Stepwise editing of a nanobody against Sphingomonas TonB

The target is the energy transducer TonB from Sphingomonas, possibly a single domain of it.

Target sequence: PAPPAPPAPPAPPAPPTVSKAAGLRGNPGQYFGPDAYPPSAQREGAEGRVSAKLSIGTDGRVTDCSILSSSGNRALDDATCRISKARVRFTPAQDAAGNPIASSYTLNIRWQLPQE

Starting nanobody, numbered sequentially rather than by antibody convention: QVQLVESGGGLVQAGGSLRLSCAASGLTSPPILMGWFRQAPGKEREFVAAIYWDGSAEYADSVKGRFTISRDNSKNTQYLQMNSLKPEDTAVYYCAAATEIIVGGPPRFNYWGQGTQVTVSS

Predicted starting complex, target first:
């Protein structure tokens, strides 16, 4: 009889399956308060909606930010990404076993000036 | 396209319980805030409860201690457990979600369900 075959090499790891999506920790106003408004955008009276794709690490920090839909004002777009990378924190996404995994999150911000 | 679909409404005797569910679909990321509002005939729509993604919740005074809001973030679904129901809880209950951060203003719910009827009989 032939000797038993050697064990197969381990398969390459499959990409993680997201079981729970990443979620924004805490009150959003904590990160994007009234002092978040860029002074140049405030002087111009600029308003708008930004949609940004955030890359979220396993520690819940934002590792990258790209604009999906611009507000039409560069200062508002830049502030969205700067604040997200510097201040915004997430509970990270999890796989089915509950392990934290890297993921993405679509962040939607409406920049509006107070009415007087 | 985002849709919110309520279920679990119905007729119940005073003192009874119901559990409402609201499933959200078409979202690219979990809503920041989910909540319930209700509207009785001839009255304005009123706030019932809301829950942030991290599980912190707020309630209208009229339902505190009787209603509990919860959410399952893996399914983008929220639940409203309604205990010790009274006839004055009779209303159409609407699920709502907030999907954007507003700088310079209060948060607002920008998606709404069609509503589910809850009727509490004596």
């Amino acid at each position: 009889p032939a000797p038993p075959a050697p064990p197969a090499p381990p398969a390459p790891p499959a990409p993680p399956t997201v079981s729970k999506a990443a979620g924004l920790r805490g009150n959003p106003g904590q990160y994007f308060g009234p002092d978040a408004y860029p002074p140049s955008a405030q002087r111009e009276g600029a308003e708008g909606r930004v949609s940004a794709k955030l890359s979220i690490g396993t520690d819940g920090r934002v590792t990258d930010c790209s604009i999906l839909s611009s507000s039409g004002n560069r200062a508002l777009d830049d502030a969205t990404c700067r604040i997200s990378k510097a201040r915004v924190r997430f509970t990270p996404a999890q796989d089915a076993a509950g392990n934290p995994i890297a993921s993405s999150y679509t962040l939607n911000i409406r920049w509006q000036l107070p009415q007087e | 396209q985002v849709q919110l679909v309520e279920s679990g409404g119905g007729l119940v005797q005073a003192g009874g319980s119901l559990r409402l569910s609201c499933a959200a679909s078409g979202l690219t990321s979990p809503p920041i805030l989910m909540g319930w509002f209700r509207q009785a005939p001839g009255k304005e729509r009123e706030f019932v409860a809301a829950i942030y993604w991290d599980g912190s919740a707020e309630y209208a005074d009229s339902v505190k201690g009787r209603f509990t809001i919860s959410r399952d973030n893996s399914k983008n679904t929220q639940y409203l457990q309604m205990n010790s129901l009274k006839p004055e809880d009779t209303a159409v209950y609407y699920c709502a979600a907030a999907t954007e951060i507003i700088v310079g203003g209060p948060p607002r719910f920008n998606y709404w369900g069609q509503g589910t009827q809850v009727t509490v009989s004596s």

All structures and binding effects described here are computed estimates that await experimental confirmation.

1. The mutant carrying Asp54→Gly and Val103→Ile is predicted to bind more weakly than the template, the best design so far and here the starting nanobody. In CDR3, Ile103 keeps valine's contacts with target Phe32 and Trp111 and its backbone hydrogen bonds to Arg110 and Gln112, while also reaching Ile109. In CDR2, position 54 only grazes the target with either residue. These contacts do not explain the decline, and neither edit is kept.

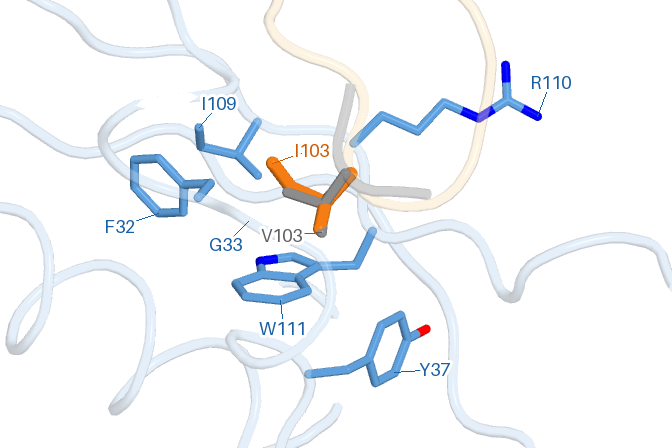
Val103→Ile near target Phe32, Ile109 and Trp111, with the old side chain gray, the new one orange and target residues blue, as in all close-ups. The close-ups each come from a single predicted structure, whose polar contacts are dashed; the text counts only contacts that most of the models share.

2. The computed effect of Pro30→Leu with Gly104→Glu is to reduce binding sharply. Pro30, in CDR1, rests against target Ala21 and Tyr105, whereas leucine retains only the backbone hydrogen bond to Tyr105. In CDR3, Glu104 meets target Pro34 and Pro114, neither of which can balance its charge. Either edit could be responsible, and both are dropped.

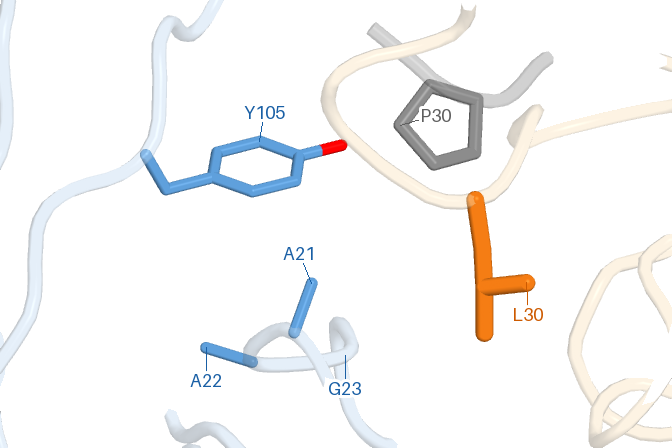
Pro30→Leu beside target Ala21, Ala22, Gly23 and Tyr105.

3. Ile101→Leu with Gly104→Lys, compared with the template, is predicted to lower affinity greatly. In CDR3, Leu101 preserves isoleucine's contacts with target Pro28, Phe32 and Ile109 and the backbone hydrogen bonds to Asn108 and Arg110. Lys104 lies against target Tyr37 and Leu113. A charge in these largely nonpolar surroundings may be costly, as may the loss of a β-branched residue that suits an extended backbone. The template stands.

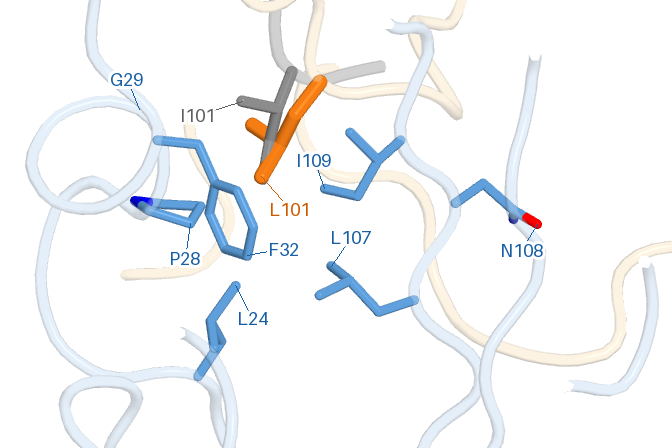
Ile101→Leu among target Pro28, Phe32, Asn108 and Ile109.

4. On the modelled evidence, Val103→Ser is neutral for binding. Serine gives up target Phe32 but still touches Trp111, keeps the backbone bond to Arg110 and hydrogen-bonds to the backbone of Gln112. Elsewhere, binder Ile32 leaves target Pro28, and binder Glu100 loses its salt bridge to Arg110. Position 103 thus appears to tolerate a small polar side chain, though valine is retained.

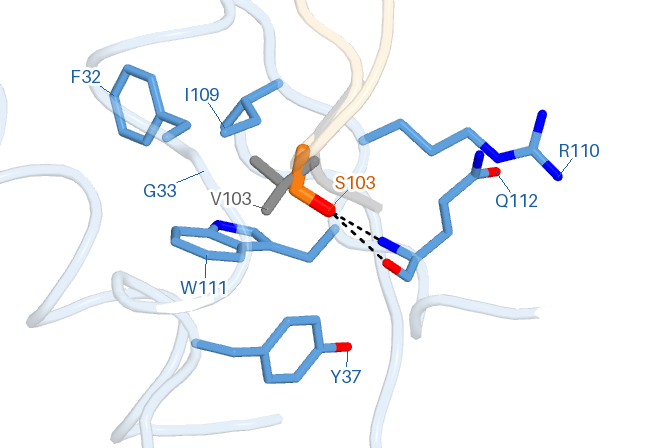
Val103→Ser near target Phe32, Arg110, Trp111 and Gln112.

5. Were the binder to take on Arg108→Glu and Asn110→Asp, its predicted binding would hardly change. In CDR3, Glu108 turns a like-charge encounter with target Arg110 into a salt bridge, while binder position 110 has no lasting contact before or after. The pose also shifts. The contacts leave unclear why better charge matching brings no net benefit, and the pair is not adopted.

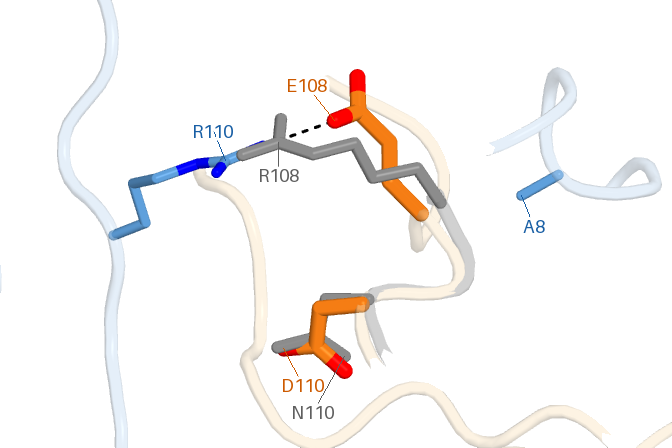
Arg108→Glu and Asn110→Asp with target Ala8 and Arg110, the old binder laid onto the new pose.

6. The Trp53→Tyr mutant is expected to bind more strongly than the template. Like tryptophan, this CDR2 tyrosine lies against target Ala22 and Gly23, but it also reaches Thr91 and hydrogen-bonds to the backbone of Ala21. Binder Asn73, in the framework, gains contact with target Lys20. A smaller ring bearing a hydroxyl plausibly suits this loop, where short side chains leave the backbone accessible. This mutant becomes the template.

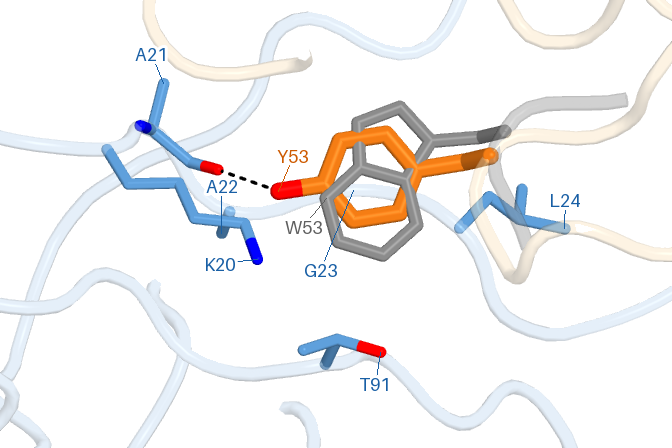
Trp53→Tyr beside target Ala21, Ala22, Gly23 and Thr91.

7. What Pro30→Gly and Ile102→Pro do, in the prediction, is weaken binding severely. Gly30 loses target Ala21 and the hydrogen bond to Tyr105, which it now merely brushes. Pro102 gives up isoleucine's close contact with target Arg110 and Gln112. Glycine may loosen CDR1, while proline may constrain the stretch of CDR3 that pairs with the target strand. Both edits are discarded.

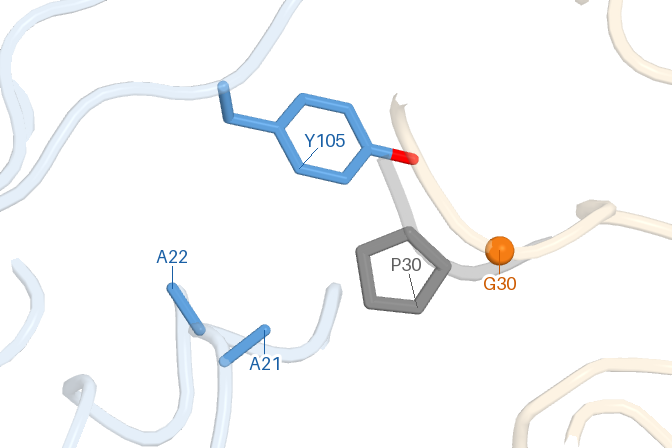
Pro30→Gly near target Ala21, Ala22 and Tyr105.

8. Relative to the template, Tyr53→Pro with Val103→Thr is predicted to reduce affinity. Pro53 touches target Gly23 and Leu24 but forfeits the Ala21 hydrogen bond and Thr91, and binder Ser29 and Pro30 lose interactions with target Tyr105. Thr103 makes much the same contacts as serine did. Because serine was tolerated, the proline is the likelier cause, although it is not tested alone. The template is unchanged.

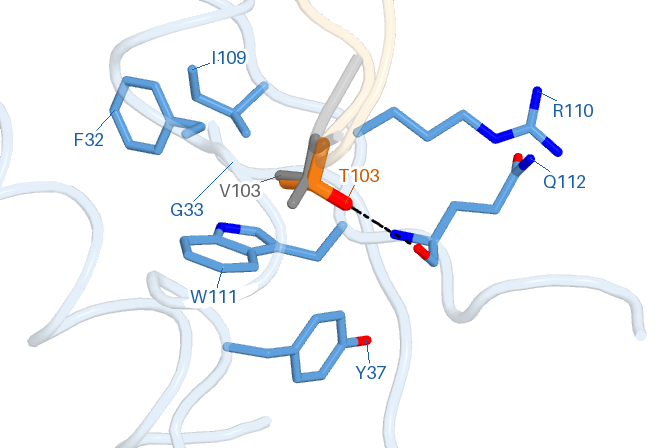
Val103→Thr near target Ile109, Arg110, Trp111 and Gln112.

9. Ile102→Leu with Gly104→Leu amounts to no real change in computed binding. Leu102 meets target Arg110 and Gln112 just as isoleucine does. Leu104 settles against target Pro34, Tyr37 and Pro114, where glycine made only glancing contact with the nearby loop. There appears to be room for a nonpolar side chain here, but the added contact brings no evident reward, and the edits are not kept.

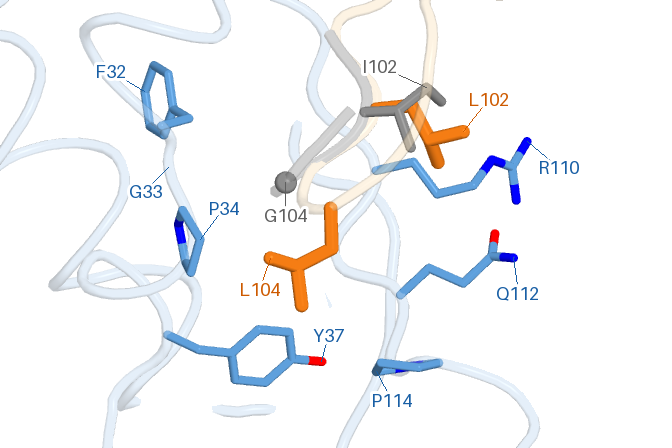
Ile102→Leu and Gly104→Leu with target Pro34, Tyr37, Arg110, Gln112 and Pro114.

10. If the binder acquired Ser29→Glu and Gly104→Ala, the expected result would be weaker binding. In CDR1, Glu29 keeps serine's contact with target Tyr105 and its hydrogen bond to the Thr106 backbone, but neighbouring binder Pro30 loses its hold on Tyr105. Ala104 touches target Pro34 and forms a backbone hydrogen bond with Phe32. The disturbance of CDR1 may outweigh these additions, and the template stays.

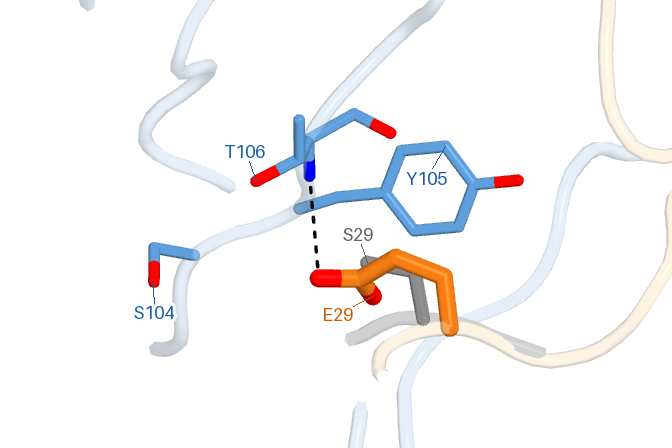
Ser29→Glu beside target Ser104, Tyr105 and Thr106.

11. The mutant with Tyr53→Asn and Gly104→Glu is predicted to show weaker binding than the template. Asn53 hydrogen-bonds to the backbone of target Leu24 instead of Ala21 and no longer reaches Ala22 or Thr91. Glu104 again lies against target Pro34 and Pro114. Binder Asp54 and Thr99 gain backbone hydrogen bonds, but these apparently cannot offset the missing ring, the unpaired charge or both. Neither edit is carried forward.

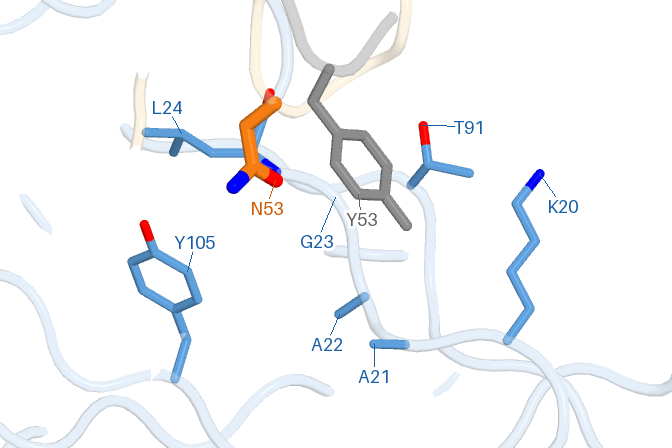
Tyr53→Asn near target Ala21, Ala22, Gly23, Leu24 and Thr91.

12. The modelled effect of Ser29→Phe with Ile102→Val is to reduce binding. Phenylalanine lacks serine's hydroxyl and makes no stable contact, while binder Pro30 detaches from target Ala21 and Tyr105. The shorter Val102 only skims target Arg110 and Gln112. Both sites lose contact, so the cost cannot be assigned to either, and the template is retained.

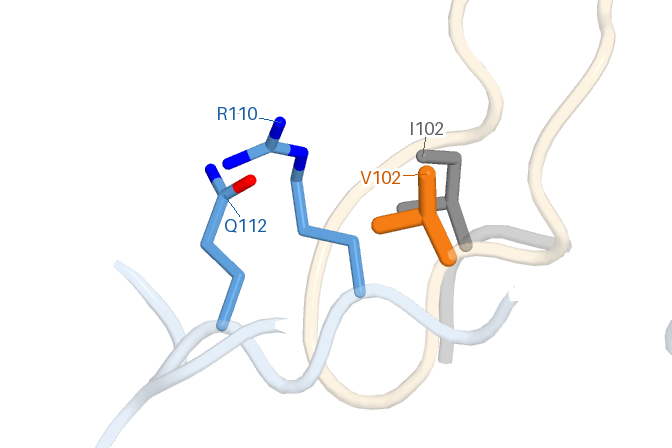
Ile102→Val beside target Arg110 and Gln112.

13. Pro30→Trp with Ile101→Glu is predicted to leave affinity far below that of the template. Trp30 still meets target Ala21 and Tyr105 but loses the backbone hydrogen bond. Glu101 keeps its backbone pairing and hydrogen-bonds to target Gly29, yet abandons Phe32 and Leu107. The pose shifts, and binder Ser29 loses its contacts. A carboxylate in this hydrophobic site is probably unfavorable, though the bulky tryptophan may contribute. Both edits are set aside.

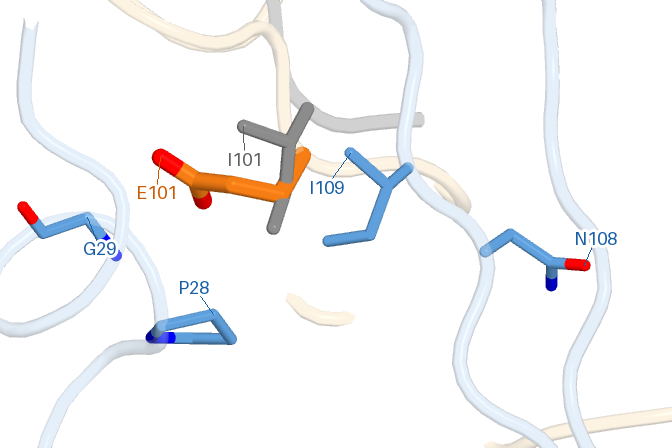
Ile101→Glu near target Pro28, Gly29, Asn108 and Ile109, the old binder laid onto the new pose.

14. Ser56→Gly with Arg108→Glu represents a predicted gain for binding. Glu108 forms a salt bridge with target Arg110, whereas the template's arginine has no persistent partner. Position 56, in CDR2, makes no lasting contact with either residue. The salt bridge is the visible explanation, but it brought no gain alongside Asn110→Asp in the earlier template, so Gly56 or the changed background may matter too. Both edits enter the template.

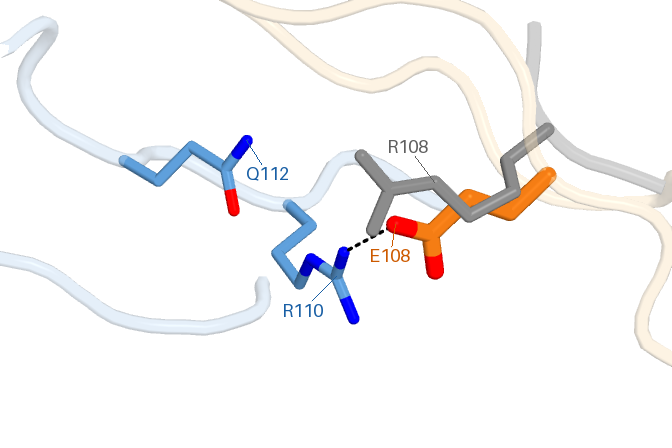
Arg108→Glu near target Arg110 and Gln112.

15. Were the binder to adopt Ile32→Leu and Tyr52→Val, computed binding would improve. In CDR1, Leu32 keeps isoleucine's contacts with target Leu24 and Pro28. In CDR2, the smaller Val52 touches target Gly26 in place of Asn27 and Pro28. Binder Leu33 now reaches target Pro28, Ile101 adds Leu107, and Thr99 gains a backbone hydrogen bond to Asn108. Removing the bulky ring may let the surfaces fit more closely, although the edits are not separated. This mutant is the new template.

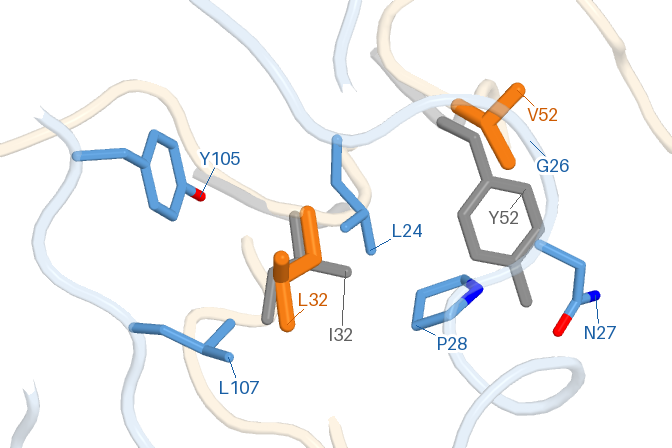
Ile32→Leu and Tyr52→Val around target Leu24, Gly26, Asn27 and Pro28.

16. The Leu33→Phe mutant is expected to bind on a par with the template. Both side chains rest against target Pro28, and the aromatic ring finds no further partner. This CDR1 position seems to accept either hydrophobic residue, and leucine is kept.

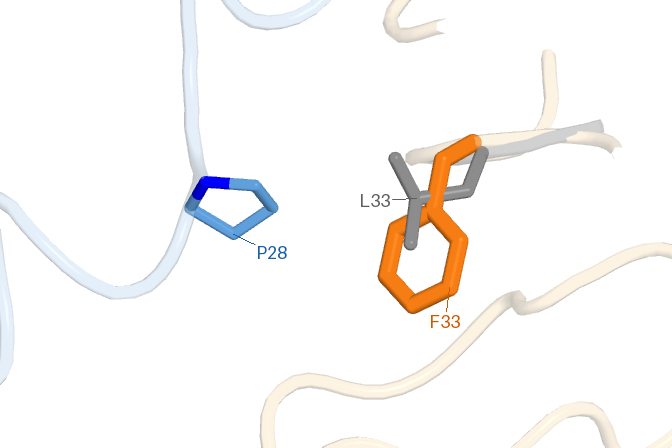
Leu33→Phe beside target Pro28.

The best design overall is mutant 15, which carries Ile32→Leu, Tyr52→Val, Trp53→Tyr, Ser56→Gly and Arg108→Glu. It is predicted to bind far better than the starting nanobody, and its interface is modelled with confidence.

Final sequence: QVQLVESGGGLVQAGGSLRLSCAASGLTSPPLLMGWFRQAPGKEREFVAAIVYDGGAEYADSVKGRFTISRDNSKNTQYLQMNSLKPEDTAVYYCAAATEIIVGGPPEFNYWGQGTQVTVSS

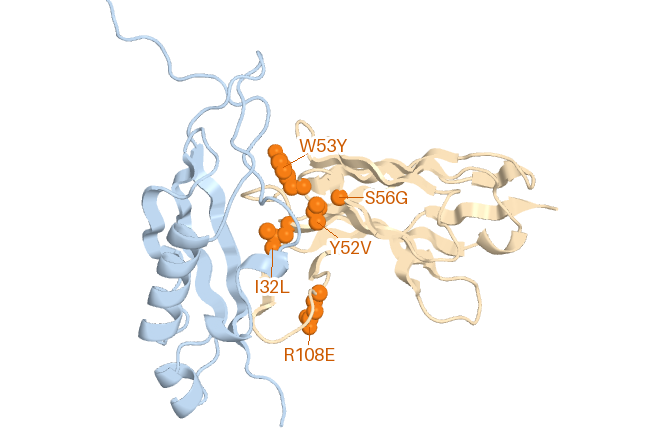
The whole final complex, with the target pale blue, the binder pale orange and side chains that differ from the start as orange spheres.

The predictions favor a binder whose CDR3 pairs with the target strand from Asn108 to Gln112, through the backbone of binder residues 101 and 103. Isoleucine at 101 fills the hydrophobic site formed by target Pro28, Phe32, Leu107 and Ile109. Position 102 appears to need the reach of isoleucine or leucine, and 103 accepts valine or serine. Acidic side chains at binder positions 100 and 108 complement target Arg49 and Arg110, respectively.

In CDR1, the models favor Ser29 and Pro30 against target Tyr105, with hydrophobic residues at 32 and 33 covering target Pro28. In CDR2, they favor tyrosine at 53, whose ring and hydroxyl suit the target loop from Ala21 to Gly23, and the smaller valine at 52, tested only with Leu32.

The predictions discourage replacing binder Pro30, enlarging Ser29, removing the ring at 53, placing proline or valine at 102, and introducing charge at 101 or 104. Each of these cautions rests on paired edits, so they are less certain than the preference for Tyr53, the one predicted gain traced to a single edit.